Reshaping a minibinder against a thioredoxin-like protein

The target, a thioredoxin-like fold domain-containing protein from an Acidobacteriota bacterium: MEAESYENPDLASFINENFVPLGVHINENRKNFHRFDVVWTPTVLVSNADGKERYRLEGYLSKDEFRAFLEMGLGRVAFMKKDFANAEKHYSNVLDQNPDSHFAPEAVYYRGVSNYSSTHDHTVLADVAKTFTEKYQDSEWALKSVPWLNE

The starting design, a minibinder of 92 residues: MALDEIERRLRRAIRRAAGGFSPSQVRIEASPETVEEAEQIADRVIREEGEELAAEEDIELDATIPVLTFKKKGKDRSALLVDFEISRRRRQ

The two are predicted to dock like this:
Amino acid sequence: MEAESYENPDLASFINENFVPLGVHINENRKNFHRFDVVWTPTVLVSNADGKERYRLEGYLSKDEFRAFLEMGLGRVAFMKKDFANAEKHYSNVLDQNPDSHFAPEAVYYRGVSNYSSTHDHTVLADVAKTFTEKYQDSEWALKSVPWLNE
Amino acid sequence: MALDEIERRLRRAIRRAAGGFSPSQVRIEASPETVEEAEQIADRVIREEGEELAAEEDIELDATIPVLTFKKKGKDRSALLVDFEISRRRRQ
């Protein structure tokens, strides 16, 4: 298991600009107990302004994927407070920066739910389901979108 | 779906998620004609379970319930997407 440094100046600026008063918490105190299948360290949490957990990662990501994780966290913060326009924006940012991100299928799904919830455009959910017939077919989010197919 | 069944399934899903057995999102299907009542039930259940989990388990429950309407085989369908978060409060 390889650890990635969080000393990137561009990443630090992104965190400072977007995560006050929001929280990012990193726990690097635990070792990997491979024989016991324990998934740990670091644990990274995104919390809202009230300290409530919104998104969680256990393990390490590349710098680019960690930035995507943080953006997913911002989307989740907005989503849970029903700020669907801003949730959609954050999920779009994940996809705009890397449509092959580990987080891309989830971002497609929640961007669509957020867009529908803010606009009530009847076609949005069907468009999400169609996207999953073309991309990310093995993801759990593809399965969750199946009911929205208008065949 | 009967009102009792929606309530029972949601309470079970919340308790299973609190115990670590379920994801934090549950889809509850409803007809367009009953979806508003189903949403009111879900809001009440979330509030009641949240109070019980906080008192009994020191667990915070928070939720958002998007109401989705979409077409399937040319007919309007509705679902509640009950999206909730479970976290353990720290006591100091």
């Amino acid at each position: 298991m390889e650890a990635e440094s969080y000393e990137n100046p561009d990443l630090a600026s992104f965190i400072n600009e977007n995560f006050v008063p929001l929280g990012v918490h990193i726990n690097e105190n635990r070792k990997n107990f491979h024989r016991f299948d324990v998934v740990w360290t670091p644990t990274v949490l995104v919390s809202n302004a009230d300290g409530k957990e919104r998104y969680r990662l256990e393990g390490y990501l590349s710098k680019d994927e960690f930035r995507a994780f943080l953006e997913m966290g911002l989307g989740r913060v907005a989503f849970m407070k029903k700020d669907f326009a801003n949730a959609e924006k954050h999920y779009s940012n994940v996809l705009d920066q890397n449509p092959d991100s580990h987080f891309a299928p989830e971002a497609v799904y929640y961007r669509g739910v957020s867009n529908y919830s803010s606009t009530h455009d009847h076609t949005v959910l069907a468009d999400v389901a169609k996207t999953f017939t073309e991309k990310y077919q093995d993801s759990e989010w593809a399965l969750k979108s199946v009911p929205w197919l208008n065949e | 779906m009967a009102l009792d069944e929606i309530e029972r399934r949601l309470r079970r899903a919340i308790r299973r998620a609190a115990g670590g057995f379920s994801p934090s999102q549950v889809r509850i299907e409803a007809s367009p004609e009953t979806v508003e009542e189903a949403e009111q039930i879900a809001d009440r259940v979330i509030r009641e379970e949240g109070e019980e989990l906080a008192a009994e388990e020191d667990i915070e429950l928070d939720a958002t319930i998007p109401v989705l309407t979409f077409k399937k085989k040319g007919k309007d369908r509705s679902a509640l997407l009950v999206d909730f978060e479970i976290s353990r409060r720290r006591r100091q």

The site on the target was largely helical. It offered hydrophobic and aromatic side chains, including Phe79, Met80, Val113, Tyr116, Leu125 and Trp148, along with the positive charges of Lys52, Arg54 and Arg76. The binder met this surface with three strands.

Every structure and effect on binding here came from prediction, so each is a presumably sensible guess rather than a measurement. A script chose the swaps, and each variant was compared with the template, meaning the best design up to that point.

The first variant changed aspartate 62 to glycine, on the binder's second strand, where the aspartate formed a salt bridge with the target's Arg54. Predicted affinity was far lower, and no reliable pose emerged. Glycine removes the charge and loosens a strand, and either could have contributed.

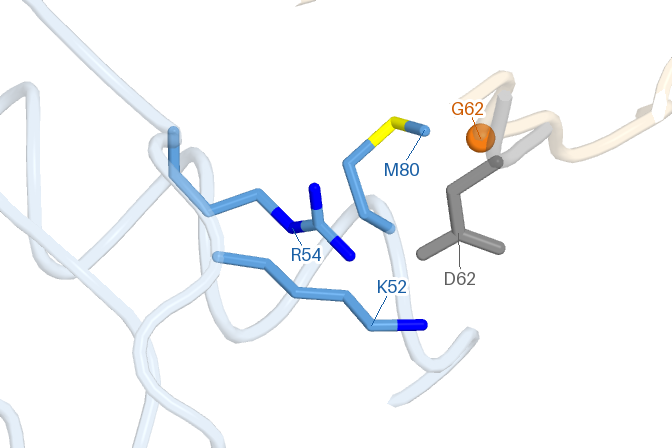
Aspartate 62 to glycine near the target's Lys52, Arg54 and Met80, with the old side chain in gray, the new residue in orange and target residues in blue. In every panel, a dashed line is a polar contact in that particular model; only those that persist from model to model count as bonds in the text.

Next came glutamine 25 to glutamate, with leucine 68 to phenylalanine. From the first strand, Gln25 hydrogen-bonded to the target's Tyr109 and Tyr110, while Leu68, on the second, rested against its Tyr116, Leu125 and Trp148. The calculation strongly disfavored the pair and could not place the binder with confidence. Glutamate gives up a hydrogen-bond donor and phenylalanine may crowd its neighbors, but the two effects could not be separated.

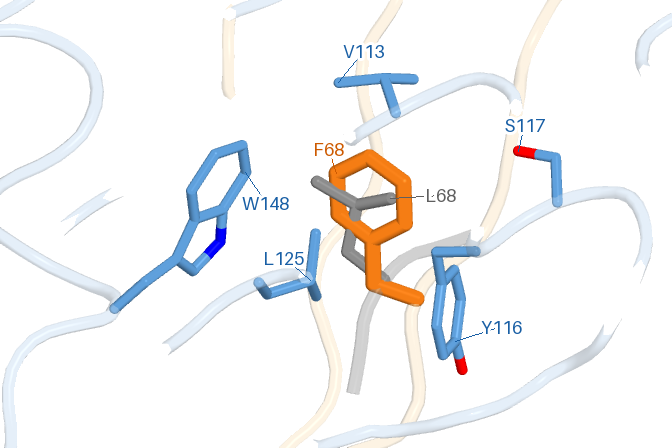
Leucine 68 to phenylalanine among the target's Val113, Tyr116, Ser117, Leu125 and Trp148.

Another variant combined proline 66 to arginine with glutamate 85 to arginine. Pro66 lay against the target's Phe79 and Val113. Glu85, on the third strand, paired with the target's Arg76 and touched its Met80. The modelled interaction became much weaker, with no dependable pose. Plausible causes were a long, charged side chain on a hydrophobic patch and a positive charge facing Arg76.

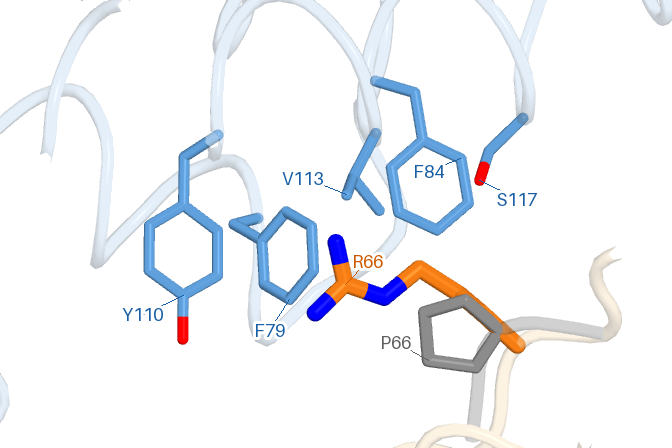
Proline 66 to arginine, laid onto the template's pose, near the target's Phe79, Phe84, Tyr110, Val113 and Ser117.

Phenylalanine 70 to leucine was tried with leucine 81 to tyrosine. Phe70 sat against the target's Leu125, Pro147 and Trp148, and Leu81 against its Val113. This variant was predicted to bind worse, and its placement was uncertain. Losing one aromatic ring or having to accommodate the other might have been responsible.

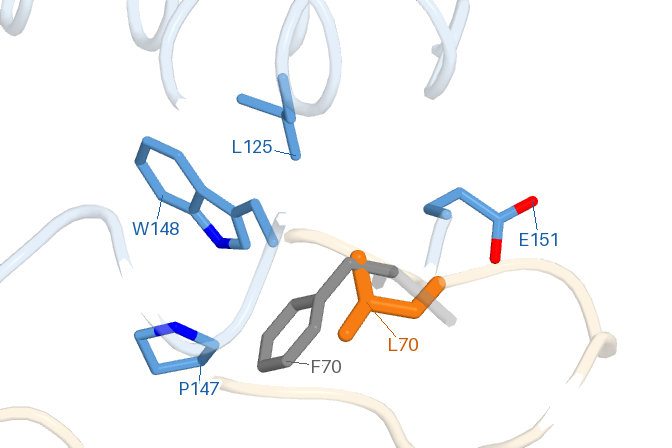
Phenylalanine 70 to leucine beside the target's Leu125, Pro147, Trp148 and Glu151.

Then came leucine 68 to alanine, alone, at the position touching the target's Tyr116, Leu125 and Trp148. Predicted affinity fell sharply, and no trustworthy pose was found. A methyl group was probably too small to fill the space between those hydrophobic side chains.

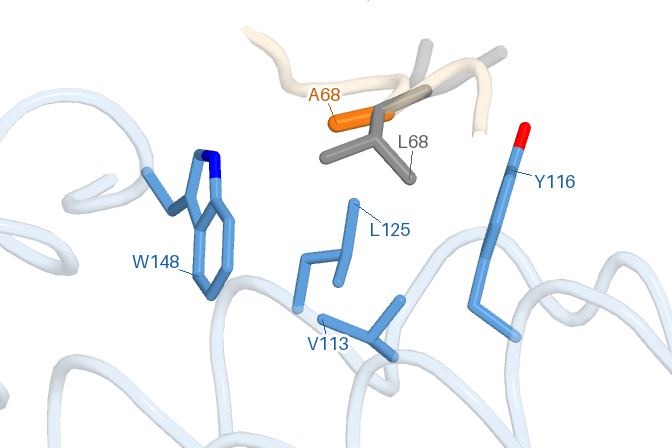
Leucine 68 to alanine, laid onto the template's pose, among the target's Val113, Tyr116, Leu125 and Trp148.

The following swap was proline 66 to threonine, replacing the ring that met the target's Phe79 and Val113. The modelled interface improved greatly, and this variant became the template. Thr66 retained only the Val113 contact, but the binder's Gln25 now leaned on the target's Tyr109, and its Glu60 formed a salt bridge with the target's Lys52. Proline lacks a backbone NH and distorts strands, whereas compact, branched threonine suits them, so the strand may have settled more comfortably.

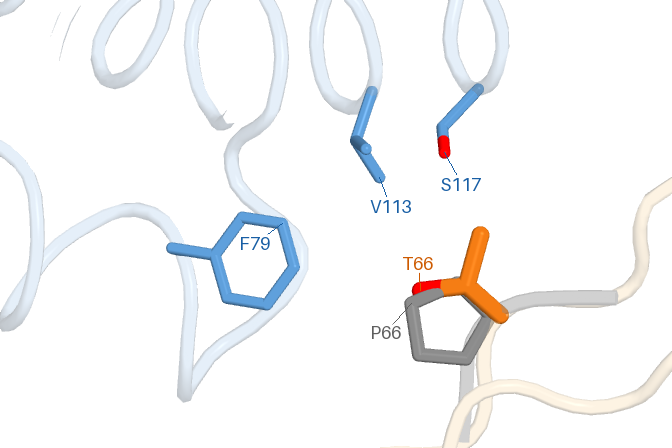
Proline 66 to threonine near the target's Phe79, Val113 and Ser117.

On that template came phenylalanine 84 to isoleucine, at a third-strand position that only grazed the target's Arg76 and Met80. Predicted affinity was essentially unchanged, and the template stayed. Ile84 still brushed Arg76, while the binder's Glu60 lost its packing against the target's Lys52. The ring apparently contributed little to the interface.

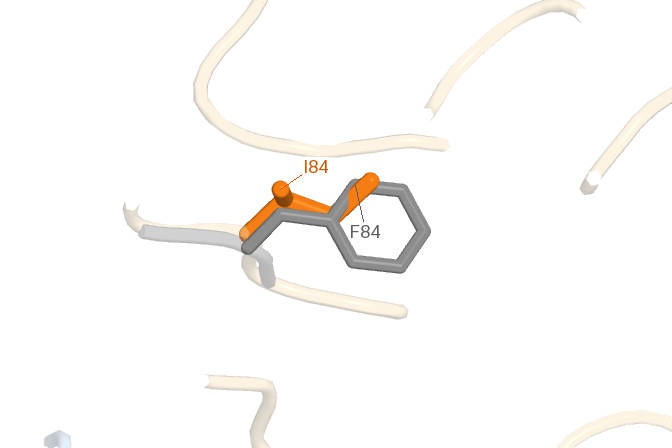
Phenylalanine 84 to isoleucine, with no target residue close enough to be drawn.

Phenylalanine 70 to glycine was paired with lysine 71 to arginine. In this template Phe70 rested on the target's Leu125 and Trp148, and Lys71 skimmed its His122, Leu149 and Asn150. The pair was predicted to bind much worse. Both new residues made only faint contact with the target's His122 and Glu151, and the binder's Asp83 stopped packing against the target's Arg76. The missing ring was the likelier cause, though it was not tested alone.

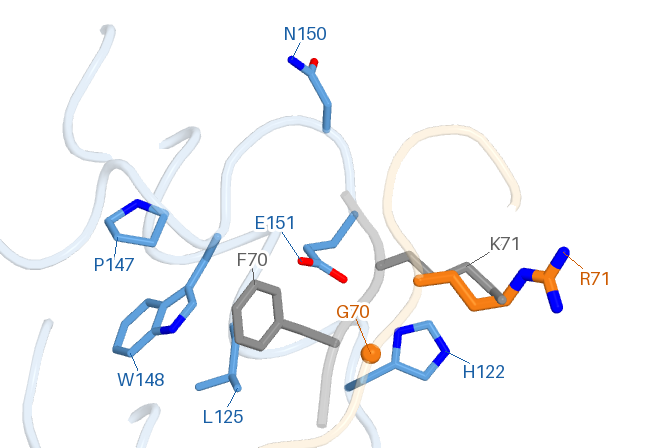
Phenylalanine 70 to glycine and lysine 71 to arginine near the target's His122, Leu125, Pro147, Trp148, Asn150 and Glu151.

Next were aspartate 62 to glutamate and valine 67 to tryptophan. Asp62 now formed salt bridges with the target's Lys52 and Arg54, and the backbone of Val67 hydrogen-bonded to its Tyr116. The modelled interaction got weaker. Glu62 kept the Arg54 bridge but merely lay against Lys52, and Trp67 hardly reached Tyr116. Either lost polar contact could have mattered.

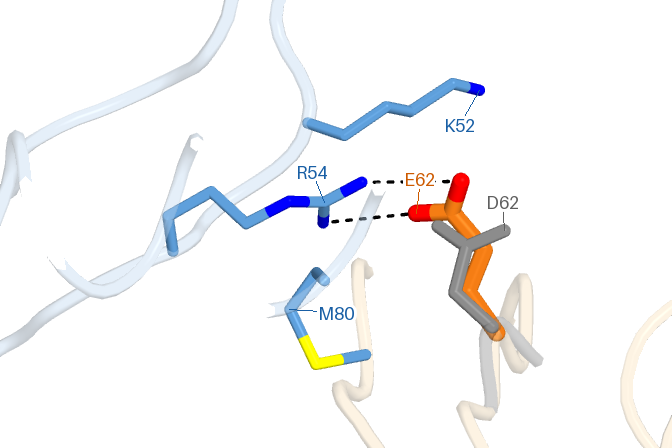
Aspartate 62 to glutamate near the target's Lys52, Arg54 and Met80.

Phenylalanine 70 to tryptophan enlarged the ring facing the target's Leu125 and Trp148. The calculation had no real preference, so Phe70 remained. Trp70 contacted the target's Pro147 and Trp148 and hydrogen-bonded to the Pro147 backbone, but left Leu125. The binder's Ile65, Lys71 and Lys73 also picked up contacts, without any net benefit. Either aromatic side chain seemed adequate here.

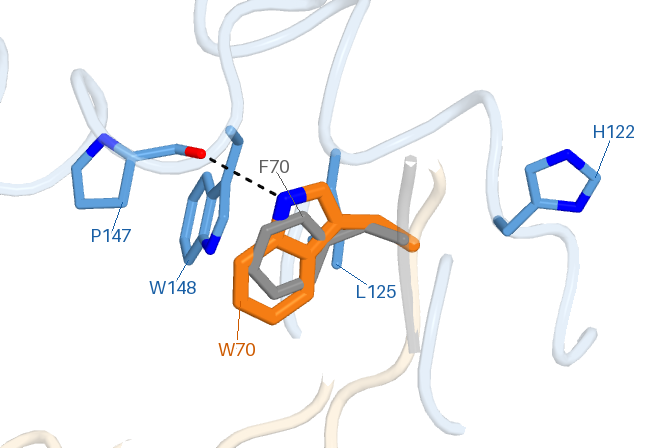
Phenylalanine 70 to tryptophan beside the target's His122, Leu125, Pro147 and Trp148.

Valine 67 to isoleucine came with lysine 71 to tyrosine. Val67 had its backbone bond to the target's Tyr116, and Lys71 its light contacts with the target's His122, Leu149 and Asn150. The modelled interface deteriorated badly. Ile67 lost that bond and Tyr71 only brushed Asn150, although the binder's Ile65 gained a backbone bond to the target's Lys82. These modest changes did not readily explain so large a drop.

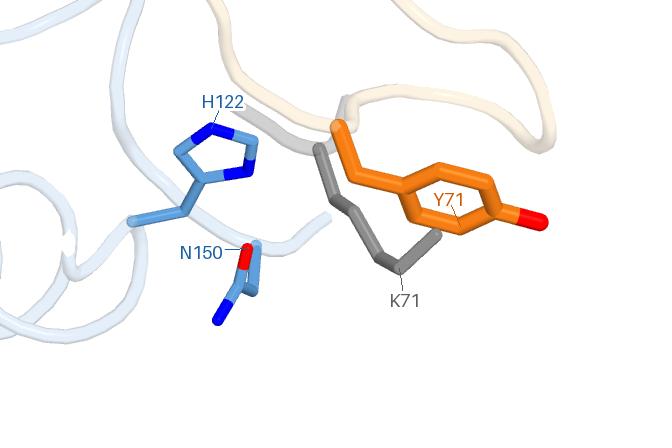
Lysine 71 to tyrosine near the target's His122 and Asn150.

Glutamate 85 to aspartate shortened an acid that lay against the target's Arg54 and Met80 and formed a salt bridge with its Arg76. Predicted affinity was higher, and the variant took over as template. Asp85 bridged to both Arg54 and Arg76, and the binder's Lys71 settled against the target's His122. The shorter side chain probably held its charge where both arginines could share it.

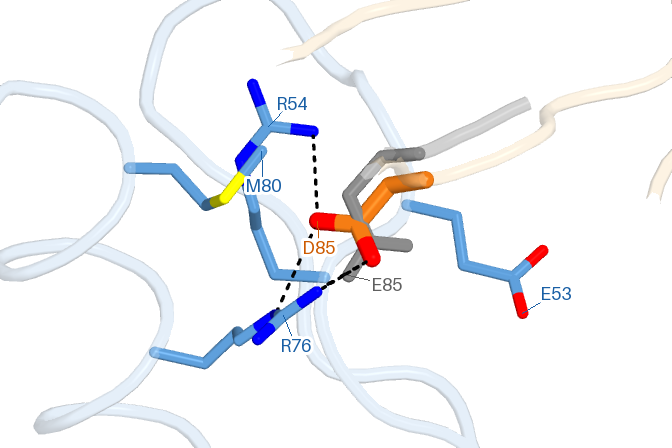
Glutamate 85 to aspartate near the target's Glu53, Arg54, Arg76 and Met80.

Aspartate 83 to glutamate lengthened a nearby third-strand acid. Asp83 nestled against the target's Arg76, Phe79 and Tyr110, with a salt bridge to the arginine and a hydrogen bond to the tyrosine. The swap was heavily disfavored by the calculation. Glu83 kept both polar links and reached the target's Met80. However, the binder's Thr64 lost its hydrogen bond to the Met80 backbone and its contact with the target's Lys82, and Lys71 left His122. The extra length may have nudged the neighboring strand out of position.

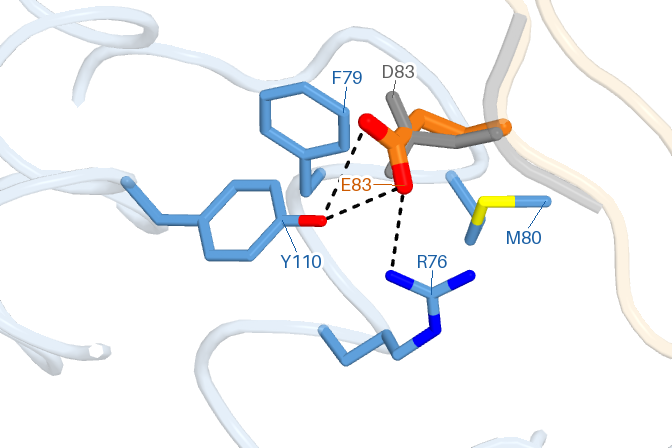
Aspartate 83 to glutamate among the target's Arg76, Phe79, Met80 and Tyr110.

Threonine 64 to methionine was combined with threonine 69 to phenylalanine, both on the second strand. Thr64 hydrogen-bonded to the backbone of the target's Met80 and touched Met80 and Lys82, while Thr69 bonded through its own backbone to the target's Tyr116. The modelled interaction got stronger, and both swaps entered the template. Met64 gave up the hydrogen bond but spread across the target's Phe79, Met80, Lys82 and Phe84. Phe69 preserved the backbone bond, and the binder's Gln25 gained one to the target's Lys144. Broader hydrophobic packing by methionine was a plausible reason, but neither swap was isolated.

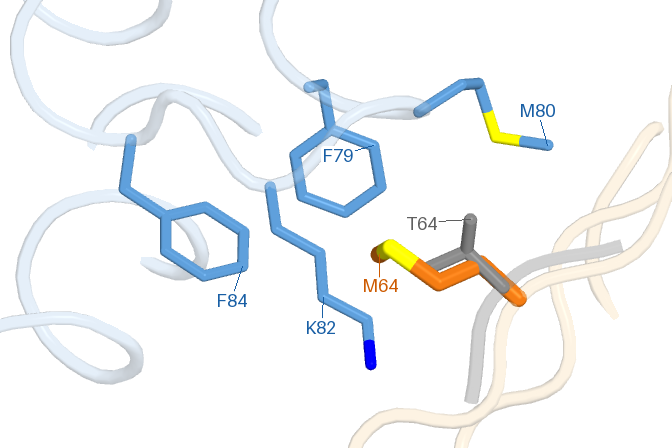
Threonine 64 to methionine beside the target's Phe79, Met80, Lys82 and Phe84.

Leucine 68 to valine revisited the position against the target's Tyr116, Leu125 and Trp148. The variant was predicted to bind about equally well, and leucine was retained. Val68 kept Tyr116 and Leu125 but lost Trp148, while the binder's Phe21 and Pro23 reached the target's Arg56 and Tyr55, respectively. Valine seemed to supply enough hydrophobic bulk where alanine, in an earlier template, had not.

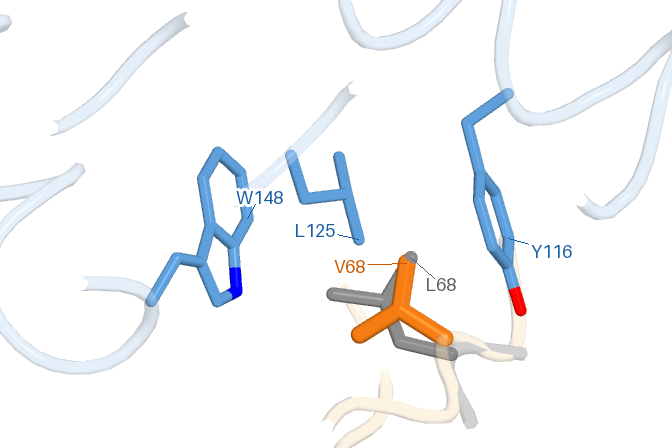
Leucine 68 to valine among the target's Tyr116, Leu125 and Trp148.

Aspartate 83 to tryptophan replaced the acid held by the target's Arg76, Phe79 and Tyr110. Predicted affinity dropped steeply. Trp83 contacted the target's Phe79, Tyr110 and Val113 and still hydrogen-bonded to Tyr110, but the salt bridge was gone. The binder's Gln25, Phe70 and Leu81 lost contacts too, although its Lys73 gained one. Since glutamate had also fared poorly, size probably mattered here, beyond any role of charge.

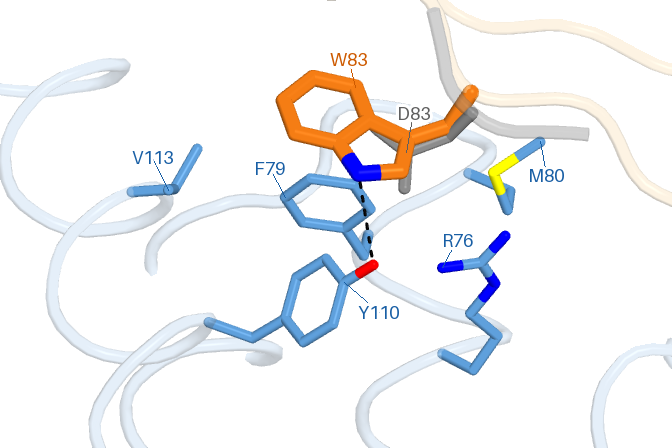
Aspartate 83 to tryptophan among the target's Arg76, Phe79, Met80, Tyr110 and Val113.

Alanine 63 to lysine was then joined with aspartate 83 to glutamate. Ala63 scarcely touched the target's Met80, and Asp83 had its usual partners, Arg76, Phe79 and Tyr110. The modelled interface deteriorated severely, leaving no credible pose. Glu83 alone had been costly, so the lysine's own effect remained unknown.

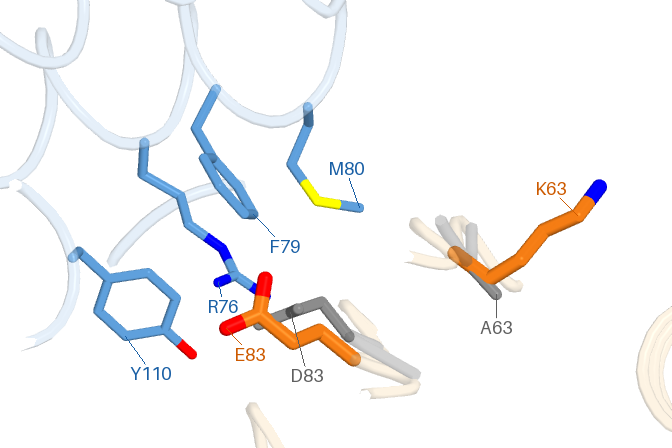
Aspartate 83 to glutamate and alanine 63 to lysine, laid onto the template's pose, with the target's Arg76, Phe79, Met80 and Tyr110.

Glutamate 60 to proline was also tried with aspartate 83 to glutamate. Glu60 by now only grazed the target's Lys52, while Asp83 still engaged its Arg76, Phe79 and Tyr110. This combination was predicted to bind far worse, and its pose was unresolved. Proline may have disturbed the second strand, but Glu83 could have accounted for the loss by itself.

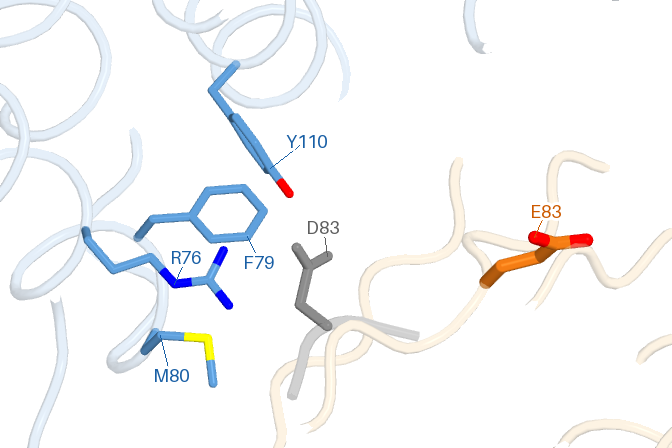
Aspartate 83 to glutamate, laid onto the template's pose, near the target's Arg76, Phe79, Met80 and Tyr110.

The best design overall therefore carried threonine 64 to methionine, proline 66 to threonine, threonine 69 to phenylalanine and glutamate 85 to aspartate. It was predicted to bind far better than the start, with a confidently modelled interface.

Its sequence: MALDEIERRLRRAIRRAAGGFSPSQVRIEASPETVEEAEQIADRVIREEGEELAAEEDIELDAMITVLFFKKKGKDRSALLVDFDISRRRRQ

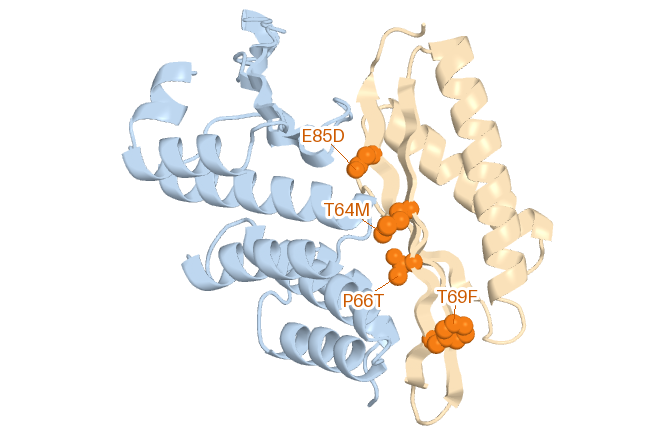
The final complex, with the target in pale blue, the binder in pale orange and the side chains that differ from the start as orange spheres.

What did this target want from a binder? The predictions favored short acids facing its positive charges: Asp62 by the target's Lys52 and Arg54, Asp85 between Arg54 and Arg76, and Asp83 against Arg76 and Tyr110. They also favored hydrophobic side chains of suitable size, with leucine or valine at binder position 68 against the target's Tyr116 and Leu125, and phenylalanine or tryptophan at 70 against its Trp148. Methionine at 64, covering the target's Phe79, Met80 and Phe84, was favored in combination with Phe69. The binder's Gln25 and Leu81 added contacts with the target's Tyr109 and Val113, though neither was varied alone.

Along the second strand, the predictions preferred threonine to proline at 66, and both variants that lost the backbone bond from 67 to the target's Tyr116 were disfavored. The clearest things to avoid, by these calculations, were glycine at 62, alanine at 68, and a longer or bulkier side chain at 83, even one that kept the negative charge.